# Nanobody mutations against an FMN hydrolase

The target was FMN hydrolase / 5-amino-6-(5-phospho-D-ribitylamino)uracil phosphatase from Pseudomonadota.

Target sequence: MNIVFDFGGVLFRWQPHEFFPRLLPQRANSEAATSALVADFFQGFTGDWGDFDRGVVDEVRLAQRIAWRTGLALAEVQTIIDAVPNELQPLPHTQPLLNRLRERGHRLFFLSNMPKPYAAHLERTQPLSDWFVDGIFSSRIGIIKPEPAIFHRATAQFGIAPADTVFIDDYLMNVKAASAIGWHGIHFLSASQCESNLAARGLL

Starting nanobody, numbered sequentially along the chain: EVQLVESGGGLVQAGGSLRLSCVASGITIRGDLMAWYRQPPGNERDWVATIDEDFTYYADSVKGRFTVSRDNAKNTLYLQMNSLEPEDTATYYCWDVTYDIWGQGTLVTVSS

In silico complex, binder last:
Amino acid sequence: MNIVFDFGGVLFRWQPHEFFPRLLPQRANSEAATSALVADFFQGFTGDWGDFDRGVVDEVRLAQRIAWRTGLALAEVQTIIDAVPNELQPLPHTQPLLNRLRERGHRLFFLSNMPKPYAAHLERTQPLSDWFVDGIFSSRIGIIKPEPAIFHRATAQFGIAPADTVFIDDYLMNVKAASAIGWHGIHFLSASQCESNLAARGLL
Amino acid sequence: EVQLVESGGGLVQAGGSLRLSCVASGITIRGDLMAWYRQPPGNERDWVATIDEDFTYYADSVKGRFTVSRDNAKNTLYLQMNSLEPEDTATYYCWDVTYDIWGQGTLVTVSS
Repeated sequence: MNIVFDFGGVLFRWQPHEFFPRLLPQRANSEAATSALVADFFQGFTGDWGDFDRGVVDEVRLAQRIAWRTGLALAEVQTIIDAVPNELQPLPHTQPLLNRLRERGHRLFFLSNMPKPYAAHLERTQPLSDWFVDGIFSSRIGIIKPEPAIFHRATAQFGIAPADTVFIDDYLMNVKAASAIGWHGIHFLSASQCESNLAARGLL
Repeated sequence: EVQLVESGGGLVQAGGSLRLSCVASGITIRGDLMAWYRQPPGNERDWVATIDEDFTYYADSVKGRFTVSRDNAKNTLYLQMNSLEPEDTATYYCWDVTYDIWGQGTLVTVSS
């Protein structure tokens, strides 16, 4: 089988609600303030950050756009932008899960909405070529999830049959969009839930 | 009440054509990600075609024979099926992916 993984919240840590209070404690001083700030900063990854994920805006322009829109100081925005690489650490299940699936003979791929500098960081610091046959970072092709075009592109680039492909992502609309291109999907909620689903499919 | 209702199924000889309709009520399908699936007798549902705005995507088994389209004024999704083969025999389902709503299906039977 072909198994395509998301990164953030699936294989790599991504917890803005935890790092915003640490990095901007005067702004993110309650759960409500943190949630509002995270929502305003990222816009559900469809606005300025969506353009960053798509690779059509660089870090300097991104920081300026976010500061203008949110009212945050440019230095505050830059603090968040600079911190993201350190937040993108493998989760405890990442290596054991990928090793078990490779040992079963599955072909592993990644498909990640990821800005160019963070994609480059992961390639320098993580053994992606040891884990995966191939992968796509959205910013390098100008297409983001949940746009169906990215799954269509991945189908061709990876040389995979949709009916023999399982997509694993923590964002339900990404899973649905993959299904709308004929892939099977697992909505990732936890490592144990994901492993149980894979086992039920005979893949673990 | 939100509903998708498929119609246009029936019995057709191999080489024939059918046009399936999926009429939406309770929602507007303009701008939604929409798909067609089919379930052959005794099998799982298989993806057939998808439309996103003006972009369309097809399963290899139907590419060049089937066309998905949308009429926003009629709030209706279509599947034009040409050069039908016995292997196309299935219950066809409309799916509004954006709202996560499925229709009840319409049966297509292709005789040899």

None of these binders was made or assayed, so every structure and outcome below is a prediction.

## Round 1: D52Y

The binder's Asp52, in CDR2, lay against the target's Pro148. With tyrosine there, predicted affinity increased greatly, and this design became the running best. Tyr52 touched the same proline. Aromatic faces stack well on proline rings, so tyrosine probably suited this nonpolar spot better than a carboxylate did.

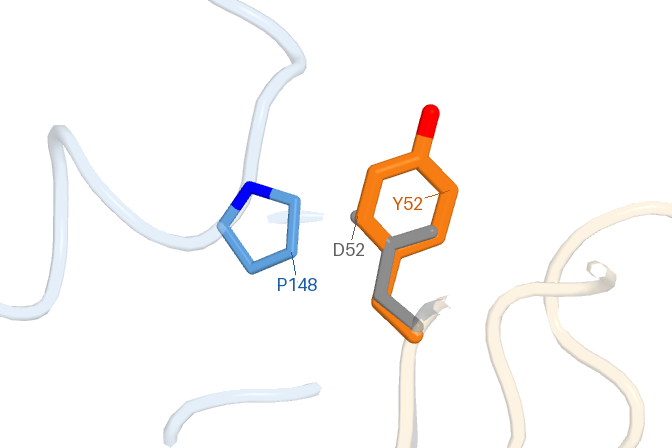
D52Y beside the target's Pro148, with the old side chain gray, the new one orange and target residues blue. In every panel, a dashed line is a polar contact in that particular model; the text follows the consensus of the predictions, so the two can differ.

## Round 2: Y52D, Y57W, D100T

This round reverted Tyr52 and changed the binder's Tyr57 (CDR2), which touched the target's Pro148, Ala149, His152 and Ile181. It also replaced Asp100 (CDR3), the salt-bridge partner of the target's Lys176. The variant ranked far lower, with no reliable binding position. Undoing the previous gain probably hurt, though the other mutations may have contributed.

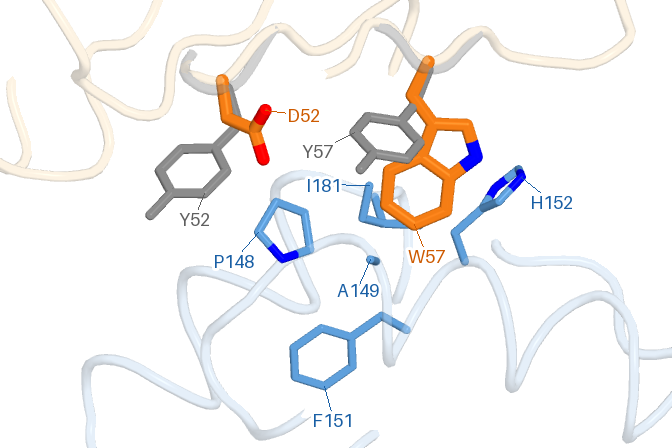
Y57W and Y52D overlaid on the earlier pose, near target residues Pro148, Ala149, Phe151, His152 and Ile181.

## Round 3: F55L

Phe55, in the binder's CDR2, had no consistent contact with the target. Changing it to leucine left the ranking about level, and the running best was kept. Leu55 made no lasting contact either, which likely explains why the swap mattered so little.

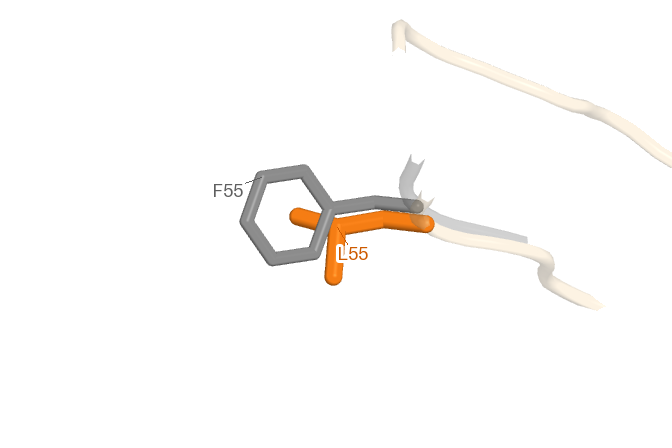
F55L, with no target residue close enough to be drawn.

## Round 4: Y52E, Y57W, V97L

The binder's Tyr52 and Tyr57 shared the target's Pro148, while Val97, in CDR3, rested against the target's Lys176. Mutating all three sharply decreased predicted affinity, and the complex could not be modelled with confidence. Glutamate put a charge back beside the proline, and the larger tryptophan and leucine may have crowded their sites.

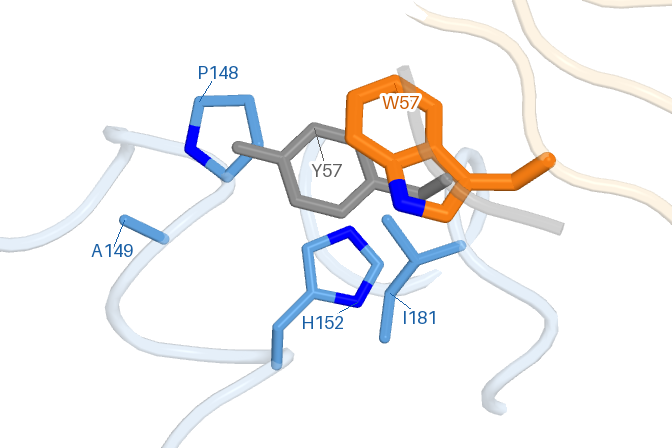
Y57W with the target's Pro148, Ala149, His152 and Ile181.

## Round 5: L33P, Y52F, D100N

Leu33, in the binder's CDR1, touched the target's Pro148, Ala177 and Ala180. It was mutated along with Tyr52, over that proline, and Asp100, paired with the target's Lys176. This design ranked much lower and had no dependable pose. Phenylalanine kept the ring and asparagine dropped the charge, but proline, which restricts the backbone and lacks an amide hydrogen, was perhaps the most disruptive.

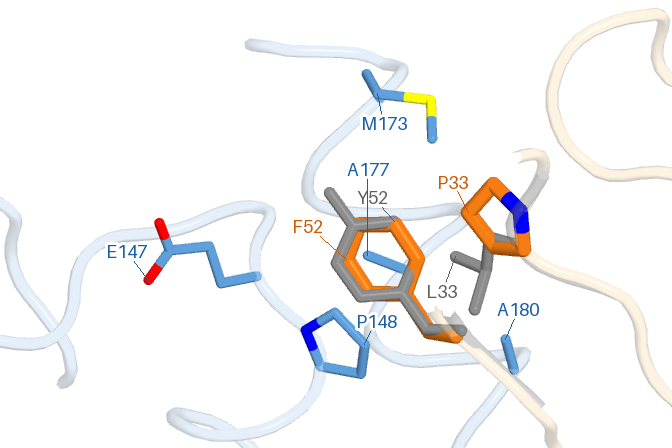
L33P and Y52F placed on the earlier pose, with the target's Glu147, Pro148, Met173, Ala177 and Ala180.

## Round 6: Y52K, W95Y, D100Q

The binder's Trp95, in CDR3, covered the target's Lys176, Ser179 and Ala180. It became tyrosine, while Tyr52 gave up its ring at the target's Pro148 and Asp100 its charge beside Lys176. Predicted affinity decreased steeply, and no clear binding mode emerged. Weakening both the CDR2 and CDR3 contacts at once may have left too little to hold the nanobody.

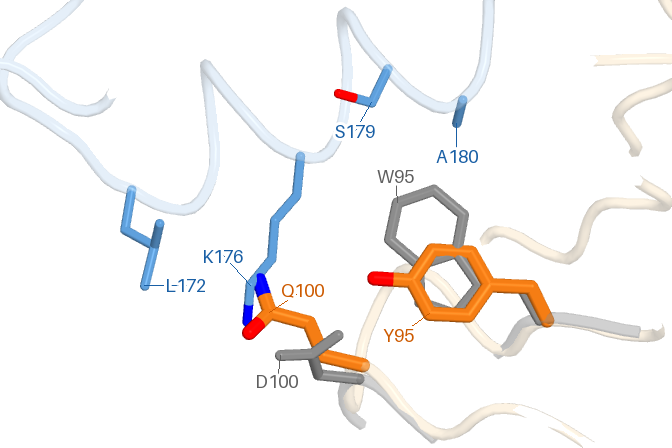
W95Y and D100Q superimposed on the earlier pose, beside the target's Leu172, Lys176, Ser179 and Ala180.

## Round 7: L33I, V97T, D100E

These conservative swaps affected the binder's Leu33, against the target's Pro148, Ala177 and Ala180, and its Val97 and Asp100, both against the target's Lys176. Together they ranked far below the running best. The placement was too uncertain for contacts to explain why. Threonine's added polarity or glutamate's extra length might have fitted poorly around the lysine.

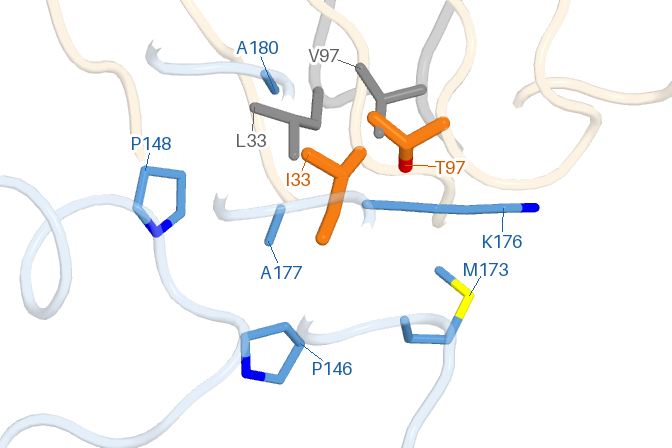
L33I and V97T among target residues Pro146, Pro148, Met173, Lys176, Ala177 and Ala180.

## Round 8: L33M, F55L, T98N

Of these binder residues, only Leu33 had steady contacts, with the target's Pro148, Ala177 and Ala180. Phe55 and the CDR3 residue Thr98 had none. Predicted affinity increased substantially, and all three mutations joined Tyr52 in the new running best.

Met33 kept leucine's partners, Leu55 stayed out of contact, and Asn98 just grazed the target's Met173 and Lys176. The backbone of the binder's Val97 gained a hydrogen bond to Lys176, while Asp100 lost its salt bridge but still touched that lysine. A small resettling of CDR3 may explain the gain. F55L had been neutral alone, which points toward L33M or T98N, but neither was tried by itself.

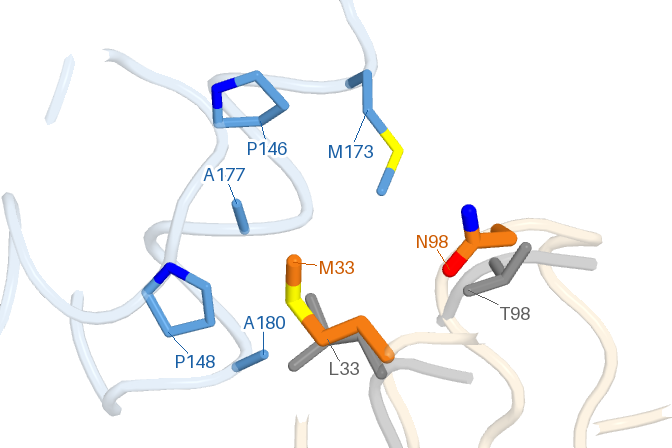
L33M and T98N with the target's Pro146, Pro148, Met173, Ala177 and Ala180.

## Round 9: T50S, Y57S, D100V

Thr50, in the binder's CDR2, touched the target's Ala180 and hydrogen-bonded to its backbone. Tyr57 spanned the target's Pro148, Ala149, His152 and Ile181, and Asp100 lay against Lys176. The triple mutant ranked much lower and could not be placed reliably. Serine could in principle keep Thr50's hydrogen bond, so losing the broad ring at 57 seemed the likelier cost.

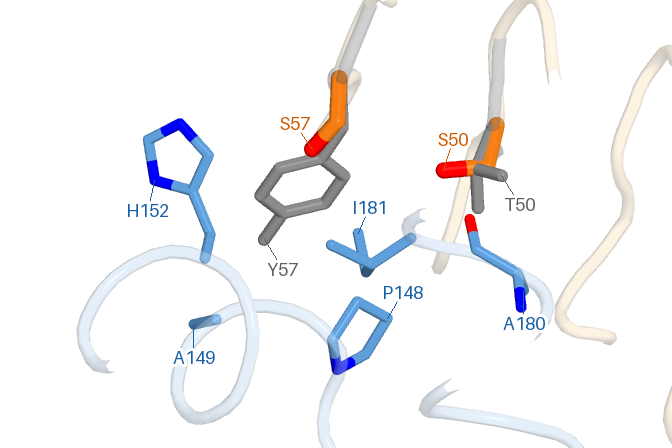
Y57S and T50S mapped onto the earlier pose, near the target's Pro148, Ala149, His152, Ala180 and Ile181.

## Round 10: M33I

The binder's Met33 sat against the target's Pro148, Ala177 and Ala180. With isoleucine, predicted affinity was essentially unchanged, so the running best kept methionine. Ile33 held on to Pro148 but traded the alanines for the target's Met173. The binder's Tyr52 also reached the target's Glu147, and Asn98 settled against Met173. These gains and losses apparently balanced, which made L33I a less likely culprit in round 7.

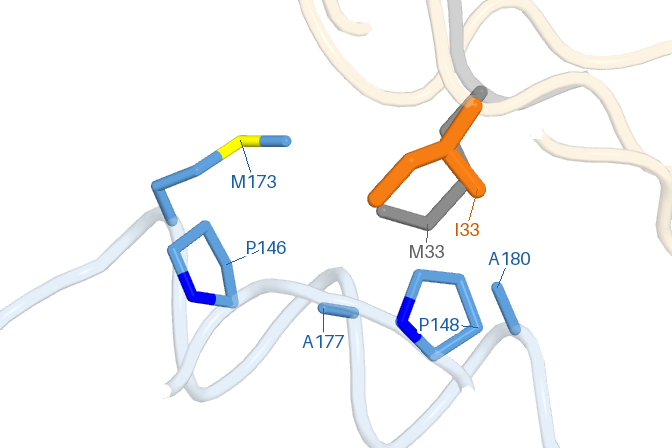
M33I near the target's Pro146, Pro148, Met173, Ala177 and Ala180.

## Round 11: Y57I, V97A, N98F

Here the binder's Tyr57, on the target patch around His152, changed with two CDR3 residues. Val97 touched the target's Met173 and Lys176 and hydrogen-bonded to the latter through its backbone, while Asn98 only brushed them. Predicted affinity decreased markedly, leaving no trustworthy pose. Isoleucine and alanine probably covered less surface, and phenylalanine may have been too bulky.

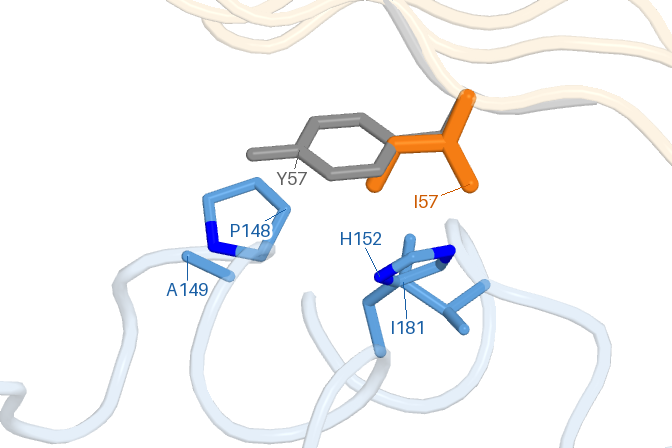
Y57I set on the earlier pose, with the target's Pro148, Ala149, His152 and Ile181.

## Round 12: M33F, Y52D, L55F

The binder's Met33 and Tyr52 both contacted the target's Pro148, with Met33 also reaching Ala177 and Ala180. Leu55 had no steady partner. Replacing all three gave a far lower rank and an uncertain binding position. Since position 55 had accepted either residue, the likely causes were the return to Asp52, a rigid ring at 33, or both.

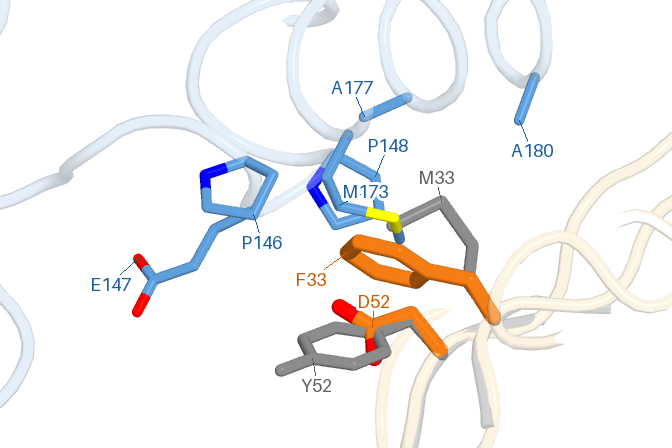
M33F and Y52D overlaid on the earlier pose, near the target's Pro146, Glu147, Pro148, Met173, Ala177 and Ala180.

## Round 13: Y52N, Y57R, N98F

The binder's two tyrosines around the target's Pro148 became polar residues, and Asn98, at the fringe of the target's Met173 and Lys176, became aromatic. The result ranked far lower, without a convincing model of the complex. Neither asparagine nor arginine was likely to reproduce a tyrosine's fit, although Phe98 could have shared the blame.

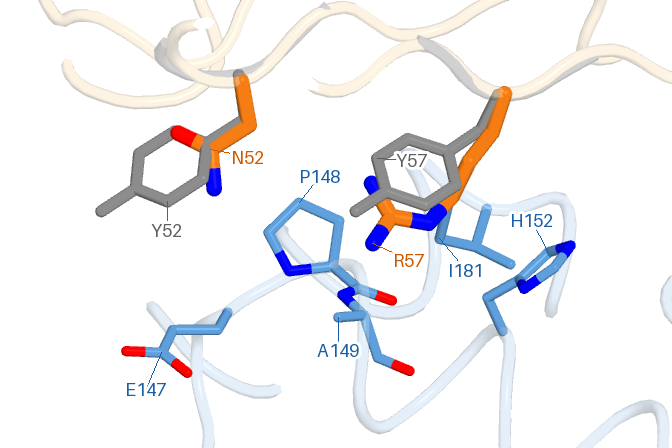
Y57R and Y52N laid over the earlier pose, with the target's Glu147, Pro148, Ala149, His152 and Ile181.

## Round 14: W95M

The binder's Trp95 lay across the target's Lys176, Ser179 and Ala180. Methionine in its place was enough to decrease predicted affinity greatly. Met95 made no stable contact, and the binder's Met33 lost its contact with Ala180, although Tyr52 picked up the target's Glu147. A slim, flexible chain apparently could not replace the broad indole against this helix. That also made W95Y a plausible contributor in round 6.

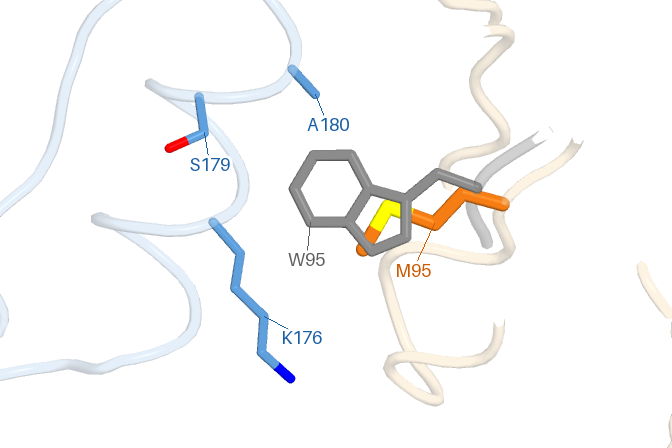
W95M opposite the target's Lys176, Ser179 and Ala180.

## Round 15: T50N, Y57S, D100E

This round altered the binder's Thr50, hydrogen-bonded to the target's Ala180 backbone, together with Tyr57 near the target's His152 and Asp100 against Lys176. It ranked far beneath the running best, and no pose was well supported. Serine again removed the ring at 57, and asparagine may have misplaced the hydrogen bond from position 50.

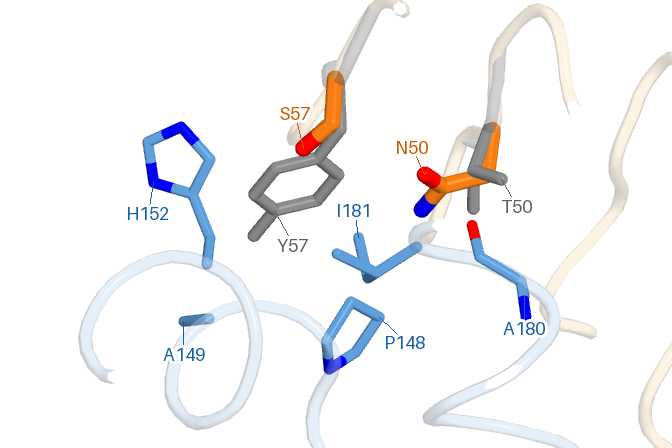
Y57S and T50N superimposed on the earlier pose, beside the target's Pro148, Ala149, His152, Ala180 and Ile181.

## Round 16: Y52S, Y57R, V97A

The binder's Tyr52 and Tyr57 met the target's Pro148, and Val97 met its Met173 and Lys176. With all three replaced, predicted affinity decreased sharply, and the nanobody was modelled in a different pose. Ser52 had no regular partner, and Ala97 only skimmed the target's Arg153. Arg57 hydrogen-bonded to the backbone of the target's Gln157 and touched Gly159, but sat near the like-charged Arg107. These contacts probably reflected loss of the original fit more than a useful alternative site.

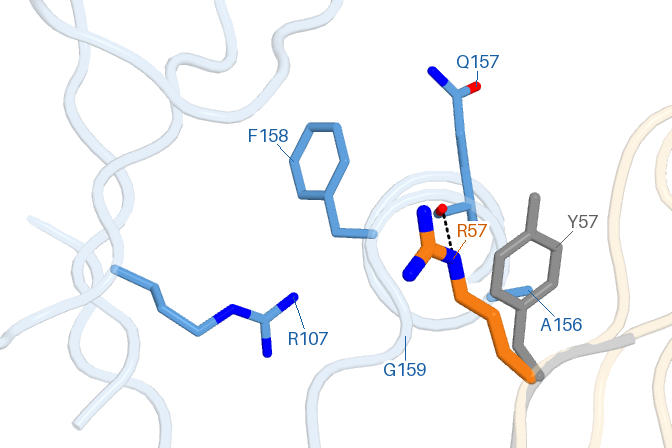
Y57R, with the old binder laid onto the new pose, near the target's Arg107, Ala156, Gln157, Phe158 and Gly159.

## The best design and what the target wants

The round 8 design, carrying L33M, D52Y, F55L and T98N, was best overall. It ranked far higher than the start and had a confidently predicted interface.

Final sequence: EVQLVESGGGLVQAGGSLRLSCVASGITIRGDMMAWYRQPPGNERDWVATIYEDLTYYADSVKGRFTVSRDNAKNTLYLQMNSLEPEDTATYYCWDVNYDIWGQGTLVTVSS

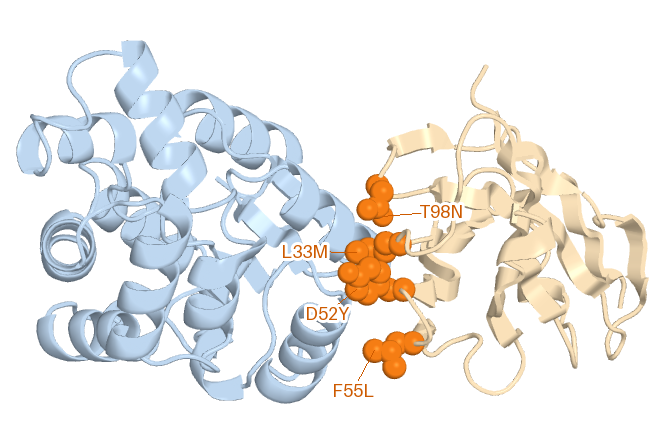
The whole final complex, with the target pale blue, the binder pale orange and side chains that differ from the start as orange spheres.

The predictions favored aromatic cover for the target's Pro148 and the helix running from Lys176 to Ala180. The clearest evidence came from single mutations in the binder: tyrosine far outranked aspartate at 52, and tryptophan far outranked methionine at 95. Tyr57 also looked worth keeping against the target's Pro148, Ala149, His152 and Ile181. Every variant lacking it ranked far lower, though all carried other mutations.

Binder position 33 suited a medium-sized nonpolar side chain, with methionine and isoleucine about equal, while position 55 accepted leucine or phenylalanine. The binder's Tyr37 hydrogen-bonded to the backbone of the target's Ser179, and Trp47 and Thr50 to that of Ala180. These are sensible to preserve, although Tyr37 and Trp47 were never varied.

At the target's Lys176, the favored design used Val97 for nonpolar contact and a backbone hydrogen bond, with Asp100 alongside. The salt bridge was dispensable, yet no combination that replaced Asp100 held up. Overall, the predictions argue against small or charged replacements for the interface aromatics and, less firmly, against proline or phenylalanine at 33 and phenylalanine at 98.